# Redesigning an antibody against an HMG box protein

The target is an HMG box domain-containing protein from Rhabditida: MTKKKSNGFMFFADSRRAFYEAEAGCNFGSKRLVERAADDWKQMSHTEQEHWKTESKRRAEEQL

The starting antibody Fv, numbered sequentially along each chain: VH: DVQLQESGPGLVKPSQSLSLTCSVTGYSLTKDSAWSWIRQFPGNKLEWMGYIFSSGQTGFNPSLKSRFSITRDTSKNQFFLKLNSVTTEDTATYYCTRENQIREITDFWGQGTSVTVSS VL: DIQLTQTTSSLSASLGDRVTISCRASQDAGYHFNWYQQKPDGTVKLLIYYTILQQSGVPSRFTASGSGRDYSLAISNLEQEDIATYFCQQHNDPPETFGGGTKLEIK

The two are predicted to dock like this:
């Protein structure tokens, strides 16, 4: 029941928008994107999630 | 346990349509995933052609314009490629593949079927 | 469209060597970046996904790195079974695209 959000999760979710919209045949708002991405995120291993979190931090630092 | 096998003609004349079948065993086309066609030209270049999702929605490479279509028969657990108005530039090895929905990876590939477009 | 360039089309190396295969993207290719091995018989398998993660069953001597536009695959301690063509792929911006391949030969 606990919904988990992170900068890594949002980076993952944003990266998947095009795929999810193609899968559904329609555009997603933020809520639908987050809900769809959370289903995949929950199935990812801890190692996979940690790599996304690390890459999110790296990219944020490069923009500064 | 997931297996994909391409079948269809190996020779097609210019201006005709190419039709190929992918037979899938060990996994249902409607459960999840995206089911794709990827072709490899002489000289090794790979091109993603398009996919059909478990939902039945489709997407395709804009480079193929309206020439390409992908359909399925869920009762036979098969999906199909049709490429209209072929030219010699469509000569390639055609692979059918499964794209893992969670990781955006092509984790299962068929053996490939060689198609030559020639008079 | 993101174009991927593998400028080295063919490499020749010795057993036990370490080689690096480069792939350069025409623009930021994101984190959905994969590497595939195609054996001489045409069999294709996934080696690396999410830029750096090894697929299950892939030997630890296959490693990868990259971000933005520059990506690489490294193969250490080369073995005879590594004779193959290696392809990079981006799956970040549709349409998904592949590099031109790098053929590895063992001399």
């Amino acid at each position: 029941m606990t919904k988990k959000k992170s900068n890594g999760f949002m980076f993952f979710a944003d990266s998947r928008r095009a795929f999810y919209e193609a899968e559904a045949g329609c555009n997603f708002g933020s809520k639908r994107l987050v809900e769809r991405a959370a289903d995949d995120w929950k199935q990812m291993s801890h190692t996979e999630q940690e790599h996304w979190k690390t890459e999110s931090k790296r990219r944020a630092e490069e923009q500064l | 346990d997931v297996q994909l096998q391409e079948s269809g003609p190996g020779l097609v004349k210019p201006s005709q349509s190419l039709s190929l079948t992918c037979s899938v065993t060990g996994y249902s086309l409607t459960k999840d995933s995206a089911w794709s066609w990827i072709r490899q030209f002489p000289g090794n270049k790979l091109e993603w052609m398009g996919y059909i999702f478990s939902s039945g929605q489709t997407g395709f490479n804009p480079s193929l314009k309206s020439r390409f279509s992908i359909t399925r028969d869920t009762s036979k657990n098969q999906f199909f490629l049709k490429l209209n108005s072929v030219t010699t530039e469509d000569t390639a090895t055609y692979y059918c593949t499964r794209e893992n929905q969670i990781r955006e990876i092509t984790d299962f590939w068929g053996q490939g079927t060689s198609v030559t477009v020639s008079s | 469209d993101i174009q991927l360039t593998q400028t080295t089309s063919s490499l020749s190396a010795s057993l036990g060597d370490r080689v690096t295969i480069s792939c350069r993207a025409s623009q930021d290719a994101g984190y959905h970046f994969n590497w595939y091995q195609q054996k001489p018989d045409g069999t294709v398998k996934l080696l690396i996904y999410y830029t750096i993660l090894q697929q299950s069953g892939v030997p630890s001597r296959f490693t990868a790195s990259g971000s933005g536009r520059d990506y690489s695959l490294a193969i250490s301690n080369l073995e005879q079974e590594d004779i193959a063509t290696y392809f990079c792929q981006q799956h970040n911006d549709p349409p998904e695209t592949f590099g031109g391949g790098t053929k590895l030969e063992i001399k």

Every structure and binding effect here is a computational prediction, not a measurement.

## Mutant 1

Is changing VH glutamine 57 to arginine, VH glutamine 101 to arginine and VL glycine 30 to alanine an upgrade?

Result: No, more of a predicted sidegrade, so the start remains the working design.

VH Arg101 trades packing against target Phe19 for a salt bridge to Asp40, but sits near the target's like-charged Arg36. VH Arg57 and Ser55 lose contacts with target Glu23, and VL Ala30 only grazes the surface. Gains and losses may cancel.

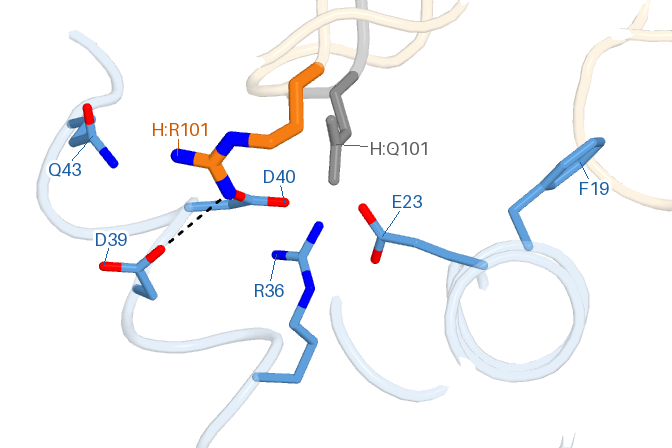
VH glutamine 101 (gray) to arginine (orange), with target Phe19, Arg36 and Asp40 in blue. Throughout, dashed lines are the polar contacts of just the one model drawn; only those that persist from model to model count as bonds in the text.

## Mutant 2

With VH glutamate 99 to phenylalanine, VH glutamine 101 to phenylalanine and VL histidine 32 to tyrosine, does the antibody still hold on as well?

Result: No, it is predicted to hold on far less well.

No reliable pose emerges. The new rings may disrupt the area where VH Gln101 hydrogen-bonds to target Arg16 and VL His32 to target Ser15.

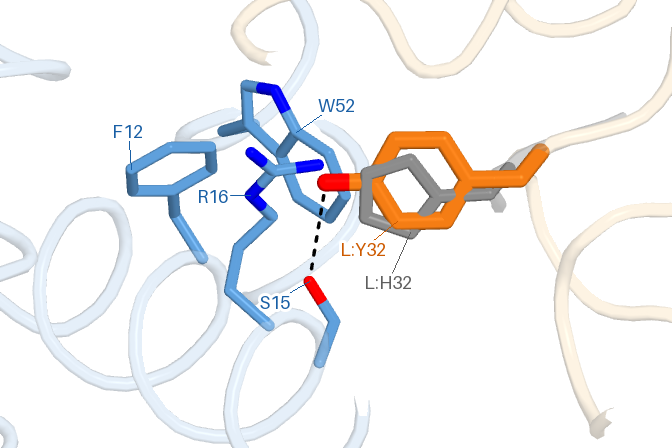
VL histidine 32 to tyrosine, beside target Ser15, Arg16 and Trp52.

## Mutant 3

Is complex formation favoured or disfavoured by VH serine 55 to asparagine, VL tyrosine 31 to leucine and VL glutamate 96 to leucine?

Result: Favoured in the prediction, making this the working design.

VL Glu96 has no stable contact, whereas Leu96 rests against target Phe19, as VL Pro94 now does. VH Asn55 and VL Leu31 preserve their predecessors' contacts. Extra nonpolar cover for the Phe19 ring plausibly helps, though no replacement is tested alone.

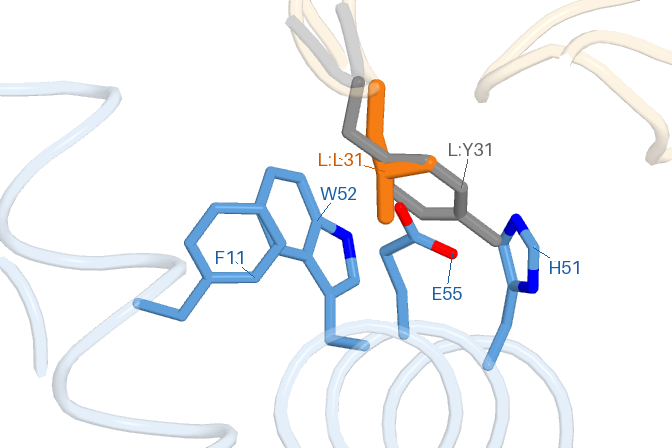
VL tyrosine 31 to leucine, among target Phe11, His51, Trp52 and Glu55.

## Mutant 4

How do VH glutamine 101 to arginine, VH arginine 103 to tyrosine and VL histidine 91 to phenylalanine affect recognition?

Result: Predicted recognition suffers badly.

The antibody cannot be placed with confidence. Tyrosine lacks the charge behind VH Arg103's salt bridge to target Glu48, which is one possible cause.

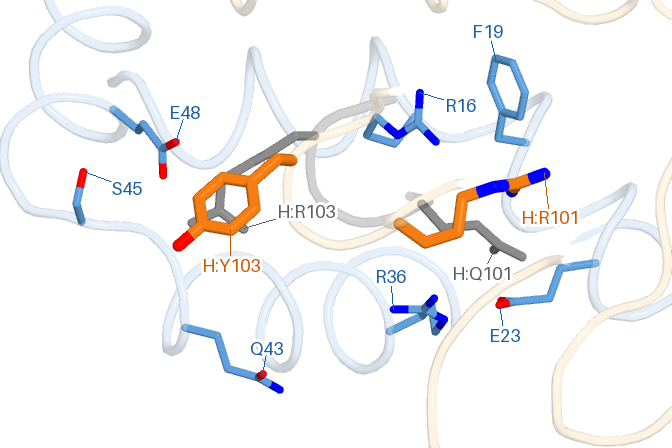
VH glutamine 101 to arginine and arginine 103 to tyrosine, with target Arg16, Glu23 and Glu48.

## Mutant 5

Are VH tyrosine 51 to phenylalanine, VH isoleucine 102 to alanine and VL aspartate 93 to asparagine likely to harm binding?

Result: No, they are predicted to be neutral, and the working design stays.

VH Phe51 still meets target Phe19, suggesting the hydroxyl is dispensable. VH Ala102 gives up packing against target Asp40 and Gln43, while VL position 93 remains peripheral.

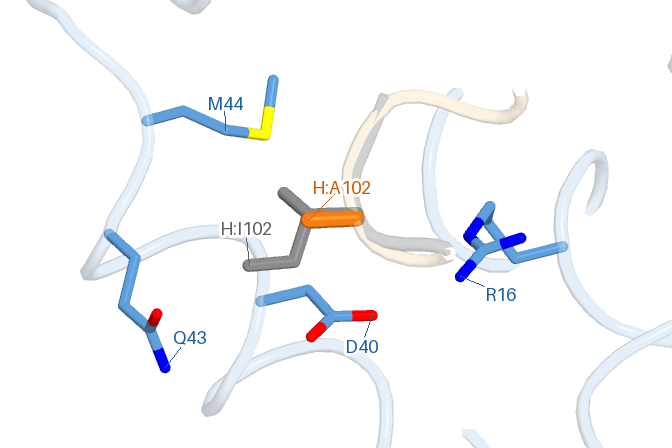
VH isoleucine 102 to alanine, near target Asp40 and Gln43.

## Mutant 6

Is changing VL leucine 31 to arginine and VL isoleucine 52 to asparagine an upgrade?

Result: No, a large predicted downgrade.

Both positions exchange packing against target His51 for hydrogen bonds, and VL Arg31 adds a salt bridge to target Glu55. These attractive contacts do not explain the drop, though burying a charge beside target Phe11 and Trp52 could be costly.

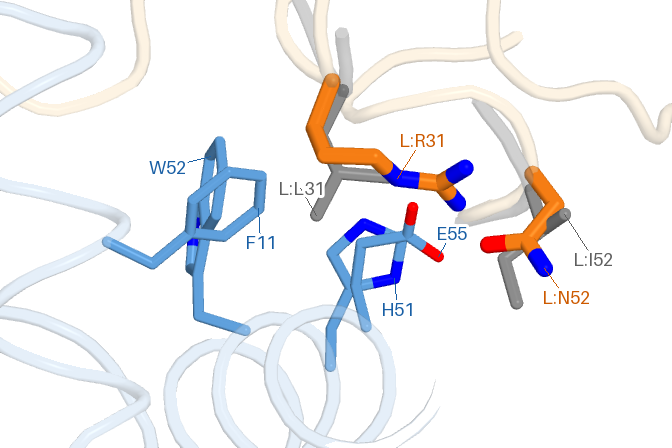
VL leucine 31 to arginine and isoleucine 52 to asparagine, with target His51 and Glu55.

## Mutant 7

Does the grip stay as firm after VL aspartate 28 to threonine, histidine 32 to tyrosine and tyrosine 49 to alanine?

Result: No, the predicted grip is far weaker.

There is no dependable structure to inspect. The original residues supply a salt bridge to target Arg59 and hydrogen bonds to target Ser15 and Glu48, so three polar links are at risk together.

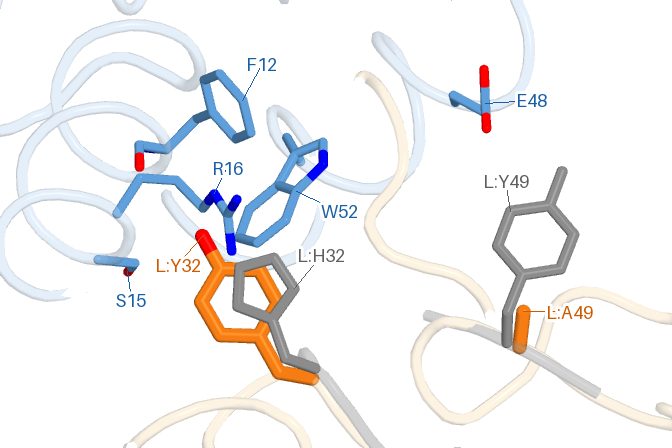
VL histidine 32 to tyrosine and tyrosine 49 to alanine, with target Ser15, Glu48 and Trp52.

## Mutant 8

Do VH tyrosine 51 to tryptophan, VH phenylalanine 53 to leucine and VL histidine 91 to isoleucine favour or disfavour the complex?

Result: It is strongly disfavoured in the prediction.

The original rings fit against target Phe19, Ala22 and Glu23. Shape may matter here beyond hydrophobicity, but the mutant's pose is uncertain.

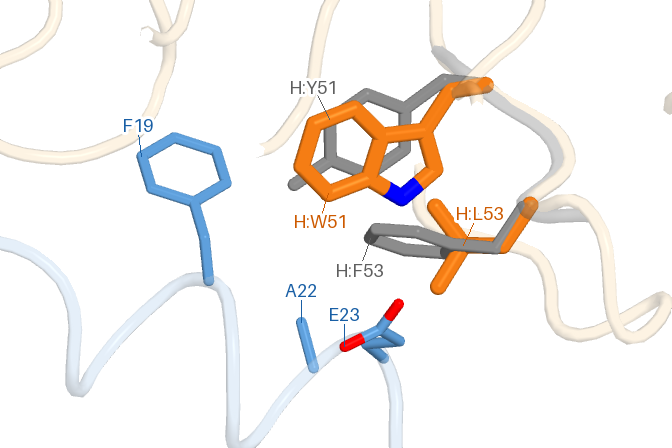
VH tyrosine 51 to tryptophan and phenylalanine 53 to leucine, overlaid on the earlier pose beside target Phe19, Ala22 and Glu23.

## Mutant 9

What happens to recognition with VH phenylalanine 53 to alanine, VL tyrosine 50 to valine and VL histidine 91 to glutamate?

Result: Predicted recognition falls sharply.

No trustworthy pose is found. Three contacting rings disappear, and valine is probably too small to cover target Met44, Glu48 and Trp52 as VL Tyr50 does.

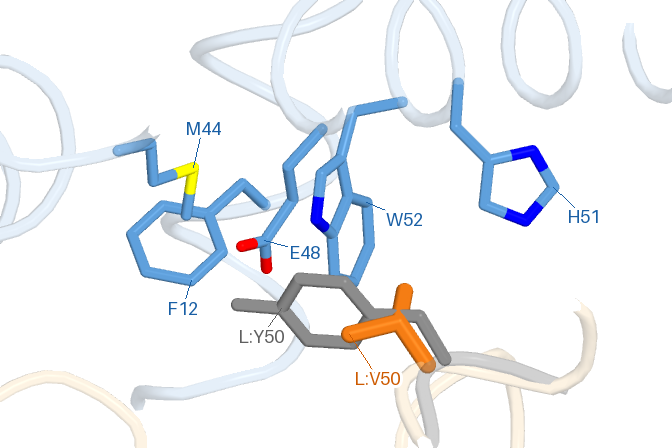
VL tyrosine 50 to valine, facing target Met44, Glu48 and Trp52.

## Mutant 10

Are VH glutamine 57 to arginine and VH glutamine 101 to arginine likely to be harmful?

Result: No, they are predicted to be beneficial, and both join the working design.

VH position 57 goes from simply touching target Glu23 to hydrogen-bonding with the Glu23 and Ala24 backbones at a helix end, where exposed carbonyls suit arginine. At VH 101, a hydrogen bond to target Glu23 becomes a salt bridge, despite nearby target Arg16 and Arg36.

Mutant 1 includes the same pair without benefit, so context seems important: it also has VL Ala30 and lacks mutant 3's replacements.

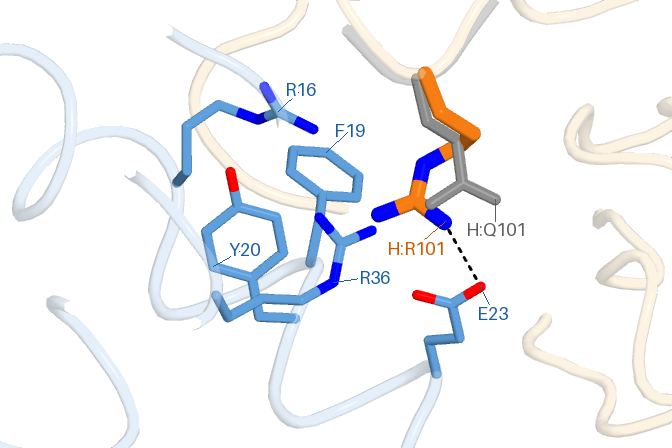
VH glutamine 101 to arginine, among target Arg16, Glu23 and Arg36.

## Mutant 11

Do VH asparagine 55 to aspartate, VH arginine 57 to isoleucine and VL histidine 32 to valine make an upgrade?

Result: No, a steep predicted downgrade.

All three positions lose their hydrogen bonds, to target Glu23, Ala24 and Ser15. None of the new side chains is a donor, which likely contributes. Some packing around target Phe19 also goes.

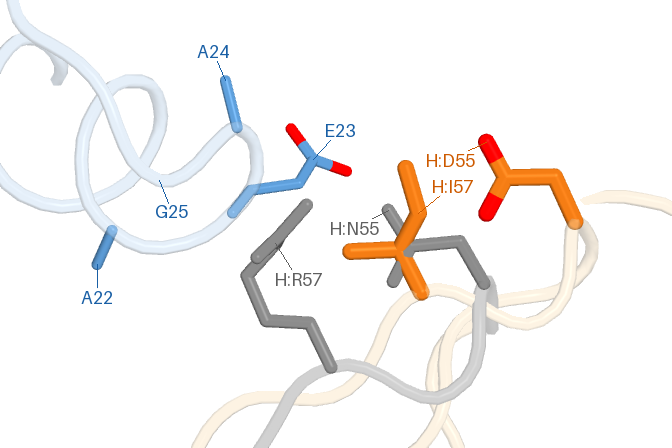
VH asparagine 55 to aspartate and arginine 57 to isoleucine, by target Glu23, Ala24 and Gly25.

## Mutant 12

Does the antibody hold on as well with VH phenylalanine 53 to leucine, VH isoleucine 102 to tryptophan and VL glycine 30 to lysine?

Result: No, its computed hold is weaker.

VH Trp102 reaches target Met44 but loses a backbone hydrogen bond to target Arg16, and VL Lys30 reaches target Phe11 and Ser15. Meanwhile VH positions 53, 55 and 57 all lose contacts with target Glu23, which may outweigh the additions.

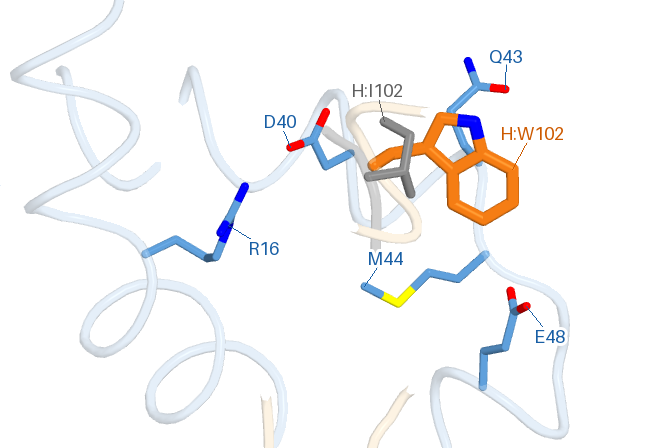
VH isoleucine 102 to tryptophan, near target Asp40, Gln43 and Met44.

## Mutant 13

Is complex formation favoured or disfavoured by VH asparagine 55 to threonine and VL tyrosine 49 to threonine?

Result: Heavily disfavoured, the prediction says.

Both threonines appear too short: VH 55 loses its hydrogen bond to target Glu23, and VL 49 loses touch with target Glu48. VH Arg101's salt bridge also disappears.

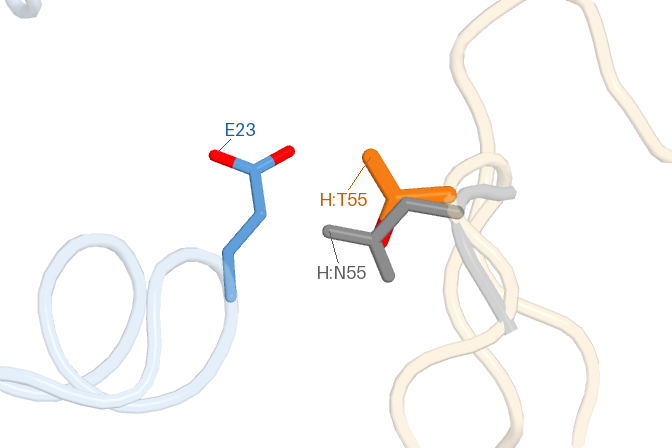
VH asparagine 55 to threonine, beside target Glu23.

## Mutant 14

How does recognition respond to VH asparagine 55 to leucine, VL tyrosine 49 to isoleucine and VL leucine 53 to tyrosine?

Result: Modelled recognition is much poorer.

The complex is unresolved, but the nonpolar side chains at VH 55 and VL 49 cannot reproduce the hydrogen bonds to target Glu23 and Glu48.

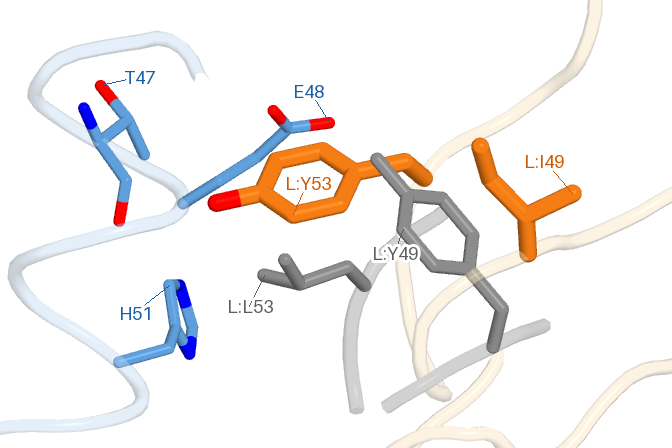
VL tyrosine 49 to isoleucine and leucine 53 to tyrosine, with target Glu48 and His51.

## Mutant 15

Are VH phenylalanine 53 to tryptophan, VL tyrosine 49 to histidine and VL tyrosine 50 to arginine likely to hurt binding?

Result: Yes, the predicted harm is large.

VH Trp53 retains the old contacts. VL His49 only brushes target Glu48, however, and VL Arg50 keeps just target Trp52, so the lost tyrosines are the likelier cause.

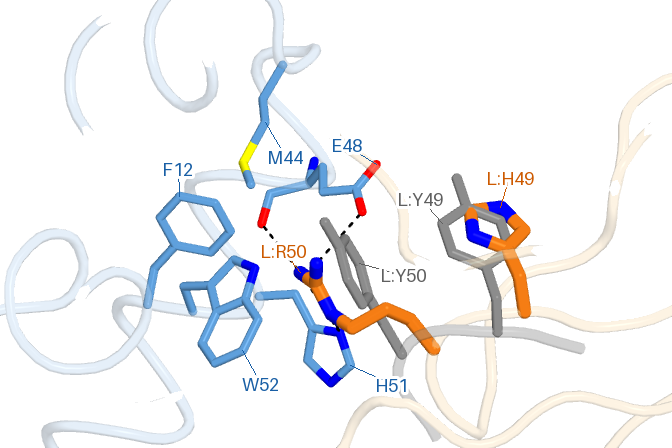
VL tyrosine 49 to histidine and tyrosine 50 to arginine, with target Met44, Glu48 and Trp52.

## Mutant 16

Is changing VH serine 33 to alanine, VH glutamate 104 to glycine and VL isoleucine 52 to threonine an upgrade?

Result: Yes, a predicted upgrade, and it becomes the working design.

VL Thr52 swaps packing for a hydrogen bond to target His51, though asparagine does so too in the much poorer mutant 6. VH Gly104 gives up a salt bridge to target Arg16 and packing against target Phe19, while VH 33 still has no stable contact. The contacts leave this gain unexplained.

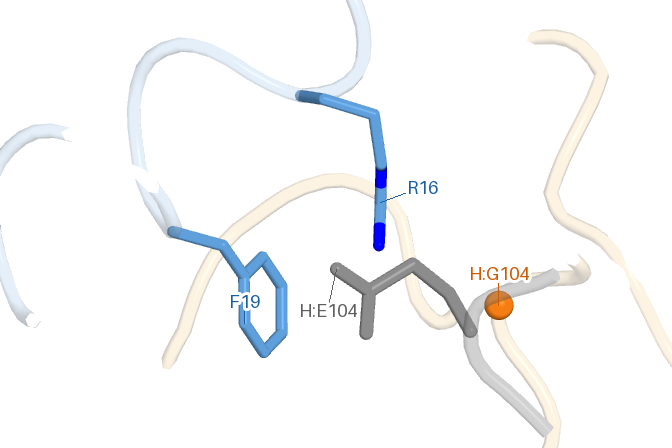
VH glutamate 104 to glycine, near target Arg16 and Phe19.

## The final design

The best design combines mutants 3, 10 and 16 and is predicted to bind far better than the start: VH: DVQLQESGPGLVKPSQSLSLTCSVTGYSLTKDAAWSWIRQFPGNKLEWMGYIFSNGRTGFNPSLKSRFSITRDTSKNQFFLKLNSVTTEDTATYYCTRENRIRGITDFWGQGTSVTVSS VL: DIQLTQTTSSLSASLGDRVTISCRASQDAGLHFNWYQQKPDGTVKLLIYYTTLQQSGVPSRFTASGSGRDYSLAISNLEQEDIATYFCQQHNDPPLTFGGGTKLEIK

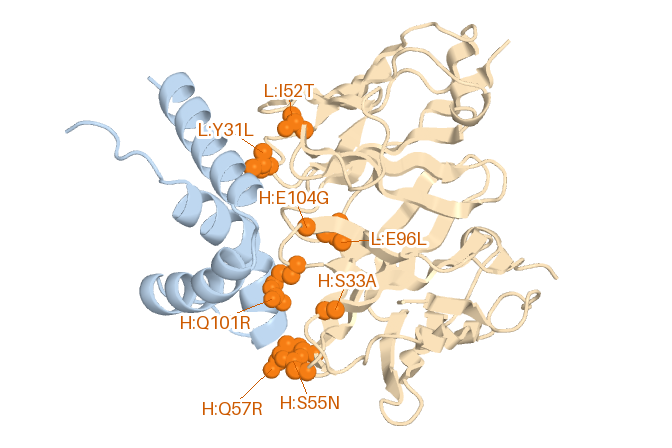
The final complex, with the target pale blue, the antibody pale orange and replaced side chains as orange spheres.

## What this target wants

The predictions favour close packing around target Phe19, supplied by VH Tyr51 and VL His91, Pro94 and Leu96. Around target Glu23, they favour the ring of VH Phe53 and donors that reach the backbone, VH Asn55 and Arg57. VH Arg101 finds an acidic partner in target Glu23 or, in the final design, Asp40.

Along the target helix bearing Glu48, His51 and Trp52, they favour VL Tyr49 and Tyr50, with nonpolar Leu31 and small, polar Thr52. The best design also retains VL His32 against target Ser15, and salt bridges from VH Arg103 to target Glu48 and VL Asp28 to target Arg59.

The predictions argue against replacing VL His32, Tyr49, Tyr50 or His91, or VH Phe53 or Asn55. Every mutant that does so fares worse, although each carries other replacements too. Nor do they reward extra salt bridges for their own sake, as VL Arg31 suggests.